Nanobody recognition of a PocR domain-containing protein

The target was a PocR domain-containing protein from the Delta 1 endosymbiont of Olavius algarvensis.

Target sequence: MRLTDIAPLETWRELEKKINARSGLNASVFDAEGIRITDYVNWANKLCPAIKGNEKGQSYICAVAHQNIAAQAAKTGRPVIETCDAGMLKLVVPIFINGDFLGVAGGCGCIGPDEAVDTFMISKTTRINAKKLLELAEEIPLMTRDVAVSNAGYIENEIVRLTRLLDKNLMKNPN

Starting nanobody: QVQLQESGGGLVQAGGSLRLSCAASGNIFSRYWMGWYRQAPGKEREFVAAISKSGITVYADSVKGRFTISRDNAKNTVYLQMNSLKPEDTAVYYCASGQFRYWGQGTQVTVSS

Co-folded model of the target and the binder:
């Protein structure tokens, strides 16, 4: 079973839009293989597009964080809130149907009030100049852990709503 | 209060090996990259190696293939395994983290011919 068996692709894109509007996060839905299922983009900051547009930044910062954090969510069945190696928050909510892990919904790109962007590791990984990284890191939105937990709860409720709609459709058309 | 503490320096012959350790407070270790810098007499401090909290490693070109950085999360400790040491590796080695906010006191490594 795939995420597009639960709801049409546009429904997942609308969830991403709702997550972004509520939280300011770089919102994304990923399948069980860690691949985004939509092309929705509304960046939380100017730094994340620079990292993700760099091959090593995408591979060693963004993809590594996703793989680790999504695996933790799949293992525990619970939302995970951690930071990427750039120092920004990433939260994911796992999506299960009948015990099967189908993917995650969540977002990244905010920073905790006691955290700082790790320009050293970004620079060493991407070879982007450190002065440029400081400029790109201006105005990164803040998010406390309590707000991140609240956003994870919102996403959980939306996933429950979508999975209950599937159950209603299966009861009407039990194929 | 000491937040980063190096150990393992000493005198070694060229071609030999040493292992440096850096013990860190848990909040530094879990939140930031950990790395090594070195400073030879009369020279500027230079980057040697770093490891991110997720385990991604980077090395200076001068040490790549000879030095290995690793981490032990249970002990909040980072290691620098230095093999095939050369006289040019003689320096004070510093542990660093937190975008250079935290530095150790340094440990002397001396490589004799």
């Amino acid at each position: 079973m795939r995420l597009t068996d639960i709801a049409p692709l546009e429904t997942w894109r609308e969830l991403e839009k709702k997550i972004n509007a509520r939280s300011g996060l770089n919102a994304s839905v990923f399948d069980a293989e860690g691949i985004r299922i939509t092309d929705y983009v509304n960046w939380a900051n100017k730094l994340c597009p620079a990292i993700k547009g760099n091959e090593k930044g995408q591979s060693y910062i963004c993809a590594v964080a996703h793989q680790n954090i999504a695996a933790q969510a799949a293992k525990t069945g619970r939302p995970v809130i951690e930071t990427c190696d750039a120092g920004m928050l990433k939260l994911v909510v796992p999506i299960f149907i009948n015990g099967d892990f189908l993917g995650v919904a969540g977002g990244c790109g905010c920073i905790g009030p006691d955290e700082a962007v790790d320009t050293f590791m970004i620079s060493k990984t991407t070879r982007i100049n450190a002065k440029k990284l400081l400029e790109l890191a201006e105005e990164i939105p803040l998010m406390t852990r309590d707000v991140a937990v609240s956003n994870a709860g919102y996403i959980e409720n939306e996933i429950v709503r979508l999975t209950r709609l599937l159950d209603k459709n299966l009861m009407k058309n039990p194929n | 209060q000491v937040q980063l503490q190096e150990s393992g320096g000493g005198l070694v012959q060229a071609g030999g090996s040493l292992r440096l350790s850096c013990a860190a407070s848990g909040n530094i270790f879990s939140r930031y990259w950990m790395g090594w810098y070195r400073q030879a007499p009369g020279k500027e401090r230079e980057f040697v190696a770093a490891i991110s909290k997720s385990g991604i490693t980077v090395y200076a070109d001068s040490v790549k293939g000879r030095f290995t950085i690793s981490r032990d999360n249970a002990k909040n400790t980072v290691y620098l395994q230095m093999n095939s040491l050369k006289p040019e590796d003689t320096a004070v080695y510093y542990c660093a983290s937190g975008q250079f906010r935290y530095w150790g006191q340094g440990t002397q490594v001396t490589v004799s011919s």

The site on the target comprised two helical segments (Y60 to I69 and F120 to K124), a short strand running into a loop (E82 to D85), and an acidic loop (D114 to D118). Numbering is sequential along each chain and follows no antibody scheme. Each variant was compared with its parent, the best design up to that point. All structures and outcomes came from computer modelling of the interface, and none was confirmed by experiment.

1. A50Q, in CDR2, gave a large predicted loss. The alanine had only grazed target F120 and M121, and with glutamine the nanobody could not be placed reliably. A long polar side chain probably suited this hydrophobic patch poorly.

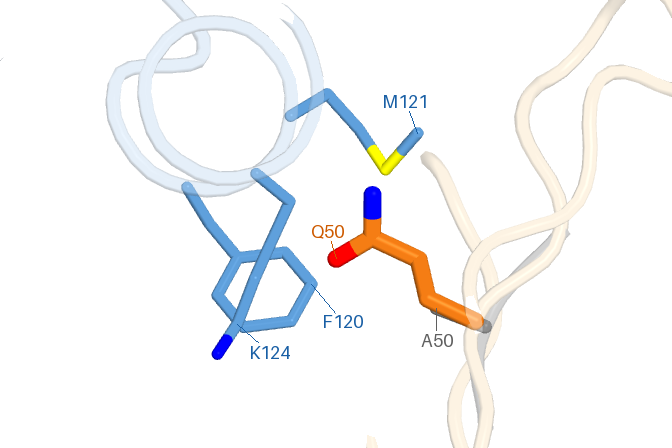
A50Q laid onto the parent's pose, with the old side chain gray, the new one orange, and target F120, M121 and K124 blue. Throughout, dashed lines are the polar contacts of just the one model drawn; the text counts only contacts that most of the models share.

2. F100Q, in CDR3, left predicted binding about the same, and the parent was retained. The phenylalanine had rested against target F120, which glutamine hardly reached. That aromatic contact apparently contributed little.

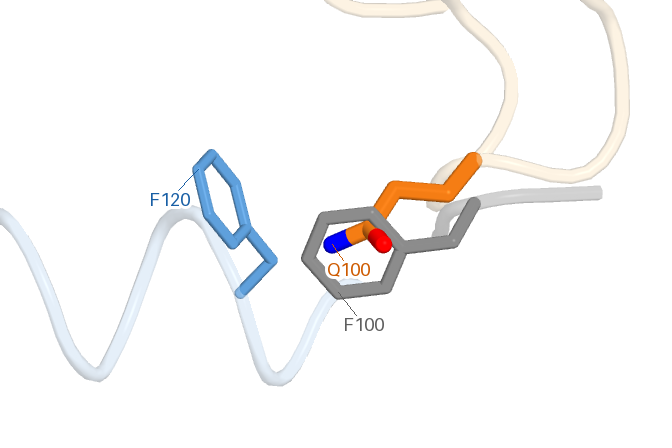
F100Q beside target F120.

3. S52Y, in CDR2, was strongly disfavored by the calculation. The serine had sat against target D85 and hydrogen-bonded to it, whereas the variant had no dependable pose. Tyrosine also carries a hydroxyl, but on a ring that was probably too bulky for this spot.

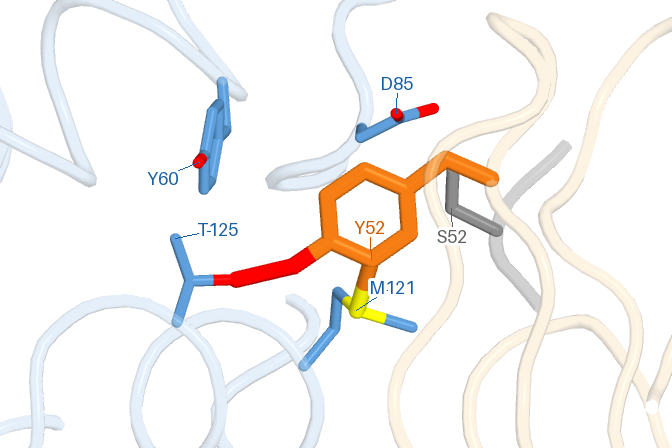
S52Y with target Y60, D85, M121 and T125.

4. With K53F, in CDR2, the nanobody was predicted to bind much worse. The lysine had hydrogen-bonded to target T83 and to the backbone of T83 and C84. No convincing complex emerged with phenylalanine, plausibly because its ring offers no donor to this polar strand.

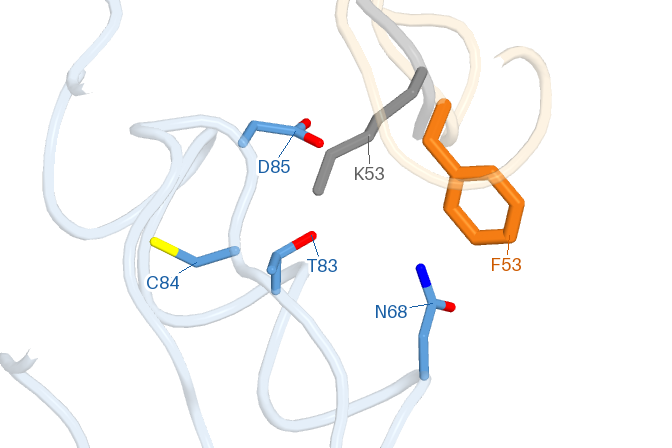
K53F with target N68, T83, C84 and D85.

5. The framework mutation V58Q made the nanobody less likely to bind, by the model. Valine had lain against target K124, and the variant's placement was uncertain. The hydrocarbon stem of that lysine may be better matched by a compact nonpolar neighbor than by a flexible amide.

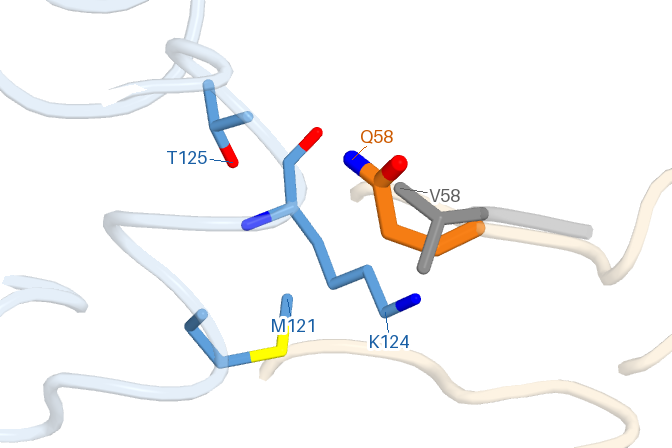
V58Q near target M121, K124 and T125.

6. S52V brought a large predicted loss. Valine lacks the hydroxyl with which serine had bonded to target D85, and the variant found no well-defined position. Since even this modest side chain fared badly, the hydrogen bond may have mattered as well as size.

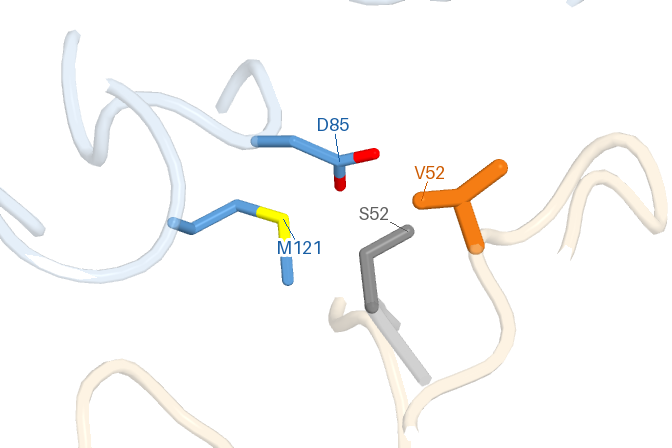
S52V with target D85 and M121.

7. The calculation heavily disfavored R31Y, in CDR1. Arginine had formed a salt bridge with target E115, while the tyrosine variant gave no trustworthy geometry. Removing a positive charge opposite the acidic loop was the likely cause.

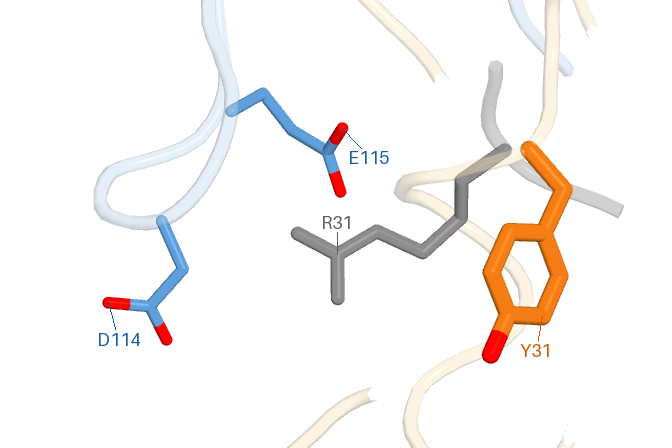
R31Y beside target D114 and E115.

8. Q99H, in CDR3, was about neutral in the calculation and was not carried forward. Histidine kept the packing against target D118 but lost glutamine's hydrogen bond to the backbone of target V117. That bond therefore seemed dispensable.

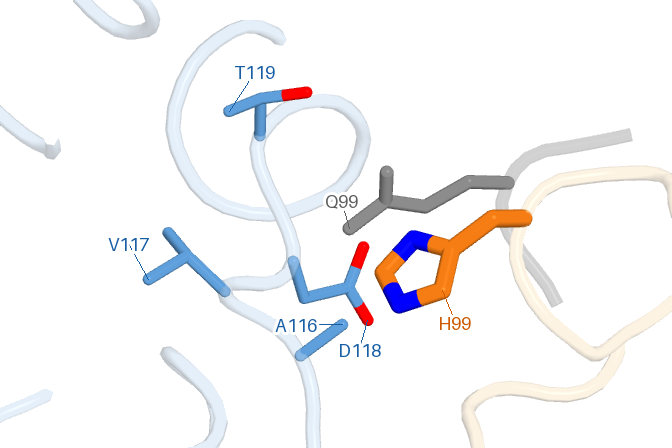
Q99H along target A116 to T119.

9. A50H left the nanobody far less likely to bind, by the model. Alanine's light touch on target F120 and M121 gave way to an unresolved binding mode. Like glutamine, histidine was probably too large or too polar for the space.

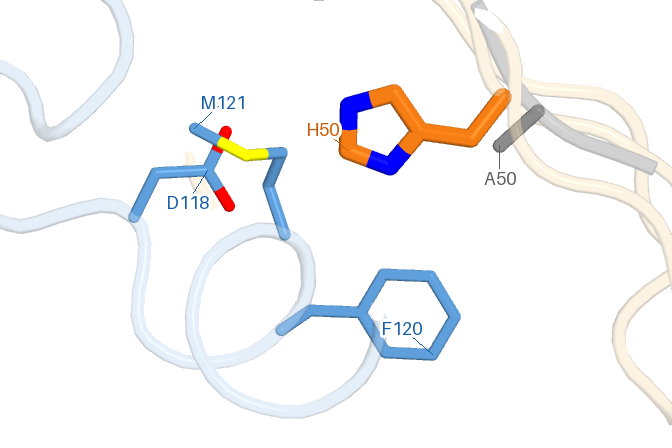
A50H with target D118, F120 and M121.

10. S54N, in CDR2, produced a predicted gain. Serine had hydrogen-bonded to target D85 through both side chain and backbone. Asparagine preserved these bonds, packed against D85 and added a hydrogen bond to target N68. Its longer reach apparently let it bridge the loop and the neighboring helix. This variant became the parent.

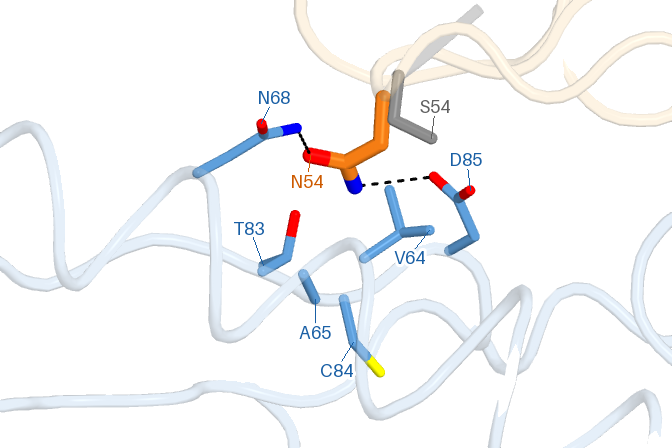
S54N among target A65, N68, T83 and D85.

11. S52H was predicted to bind far worse than the new parent. There, serine had hydrogen-bonded to target D85 and nestled against both D85 and M121; with histidine, no reliable arrangement was found. An aromatic, a branched and a polar replacement had now all fared badly, suggesting a tight space suited to a small hydroxyl.

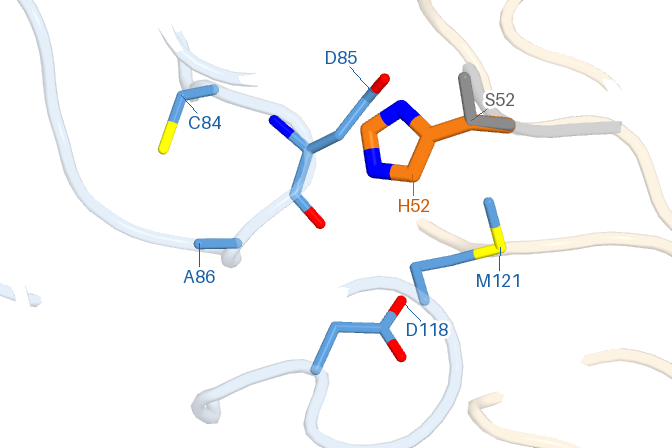
S52H laid onto the parent's pose, with target C84, D85, D118 and M121.

12. A50V yielded a large predicted gain. In the parent, alanine had packed against target F120 alone, whereas valine engaged both F120 and M121. Taken with the glutamine and histidine variants, this pointed to a small hydrophobic gap that valine could fill without crowding it or burying polar atoms. The mutation joined S54N in the parent.

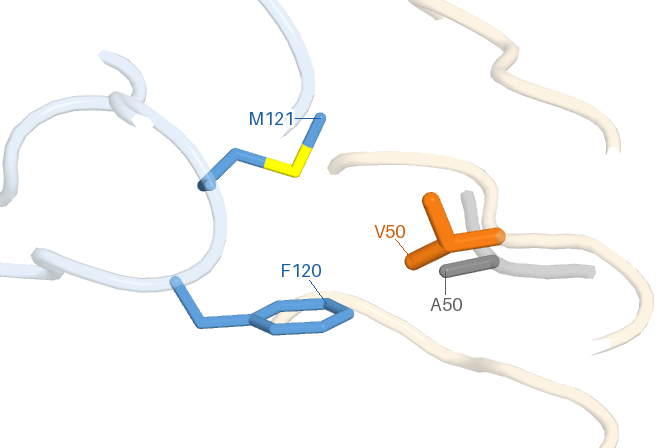
A50V beside target F120 and M121.

13. W33R, in CDR1, was disfavored by the calculation. Tryptophan had hydrogen-bonded to target D118 while lying against F120 and M121. Arginine touched all of these residues and made a salt bridge with D118. Elsewhere, binder N54 gained a bond to the target T83 backbone, binder I56 reached target M121, and binder K64 no longer lay near the like charge of target R127. These seemingly helpful changes did not explain the loss; perhaps a flexible charged chain covered the hydrophobic patch less well than a flat indole.

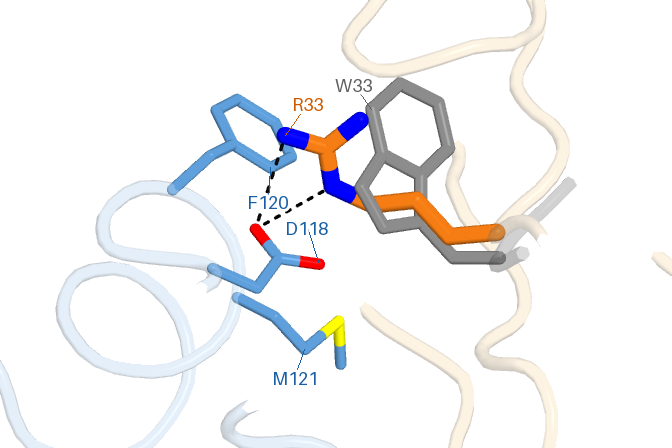
W33R with target D118, F120 and M121.

14. For W33F, the result was a large predicted loss. Phenylalanine packed against target D118, F120 and M121 but made no hydrogen bond to D118. Binder K53 also lost its salt bridge with target E82, while gaining contact with T83. Because arginine, which kept a polar link to D118, had cost less, pairing with that carboxylate appeared important. Tryptophan supplied both the donor and a broad ring.

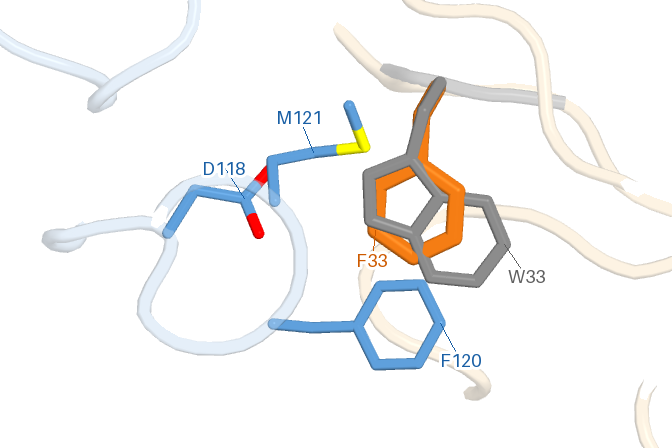
W33F with target D118, F120 and M121.

15. N54Y was predicted to bind better. Asparagine's hydrogen bonds to target N68 and D85 disappeared, but tyrosine lay against V64, A65, N68, I69, C84 and D85 and hydrogen-bonded to the T83 backbone. Binder K53 also gained a bond to that backbone, binder S52 lost its packing against D85, and binder K64 was no longer close to target R127. Filling the space between helix and strand probably outweighed the lost bonds. Tyrosine replaced asparagine in the parent.

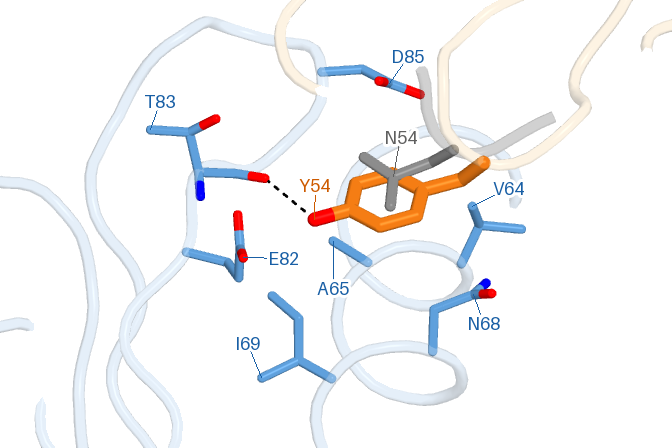
N54Y among target V64, A65, N68, I69, T83 and D85.

16. Y54Q made binding less likely, by the model, so the parent stood. Glutamine hydrogen-bonded to target N68 and the T83 backbone, and its own backbone bonded to N68 and D85, but its packing shrank to A65 and D85. Binder S52 regained its packing against D85, and binder K53 lost its bond to the T83 backbone. As with asparagine, a richer set of hydrogen bonds seemed worth less here than the ring's broad contact.

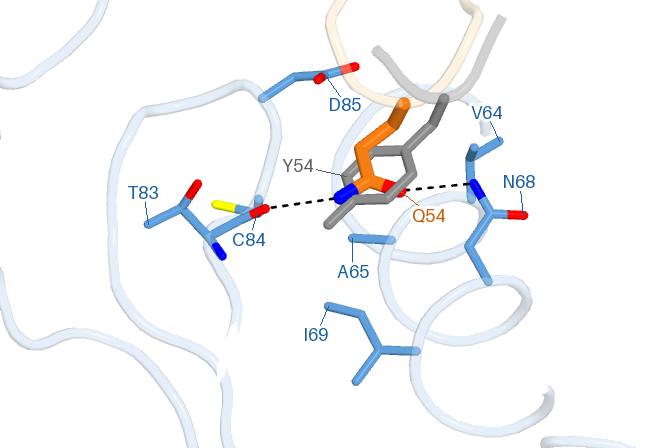
Y54Q among target V64, A65, N68, I69, T83 and D85.

The best design overall carried A50V and S54Y, the latter reached by way of asparagine. Its interface was modelled with confidence, and it was predicted to bind far better than the starting nanobody.

Final nanobody: QVQLQESGGGLVQAGGSLRLSCAASGNIFSRYWMGWYRQAPGKEREFVAVISKYGITVYADSVKGRFTISRDNAKNTVYLQMNSLKPEDTAVYYCASGQFRYWGQGTQVTVSS

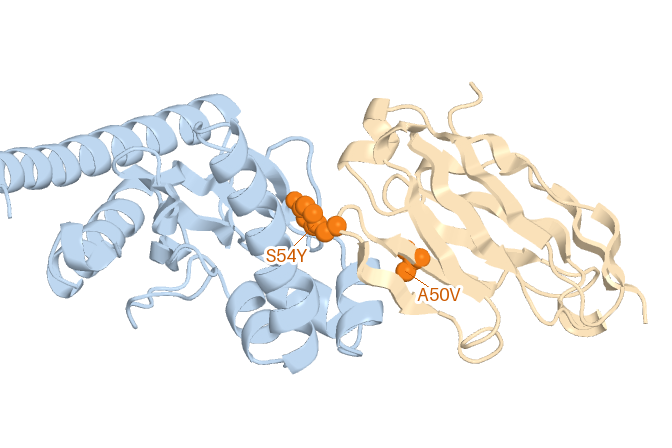
The final complex, with the target pale blue, the nanobody pale orange, and the side chains changed by A50V and S54Y as orange spheres.

Against this target, the predictions favored closely fitted packing supported by specific polar anchors. At binder position 50 they preferred a compact hydrophobic side chain, valine, against target F120 and M121. At binder position 54 they preferred tyrosine, whose ring spanned the helix and strand while it bonded to the target backbone.

The anchors they favored keeping were binder W33, a ring and donor for target D118 and the hydrophobic patch; binder S52, a small hydroxyl for target D85; and binder R31 and K53, positive side chains for target E115 and the E82 to T83 strand, respectively. Valine was preferred to glutamine at binder position 58, beside target K124, whereas binder positions 99 and 100 each tolerated the one replacement tried. The predictions argued against large polar residues at 50, anything bulkier than serine at 52, uncharged aromatics at 31 or 53, giving up the indole at 33, and trading the ring at 54 for extra hydrogen bonds.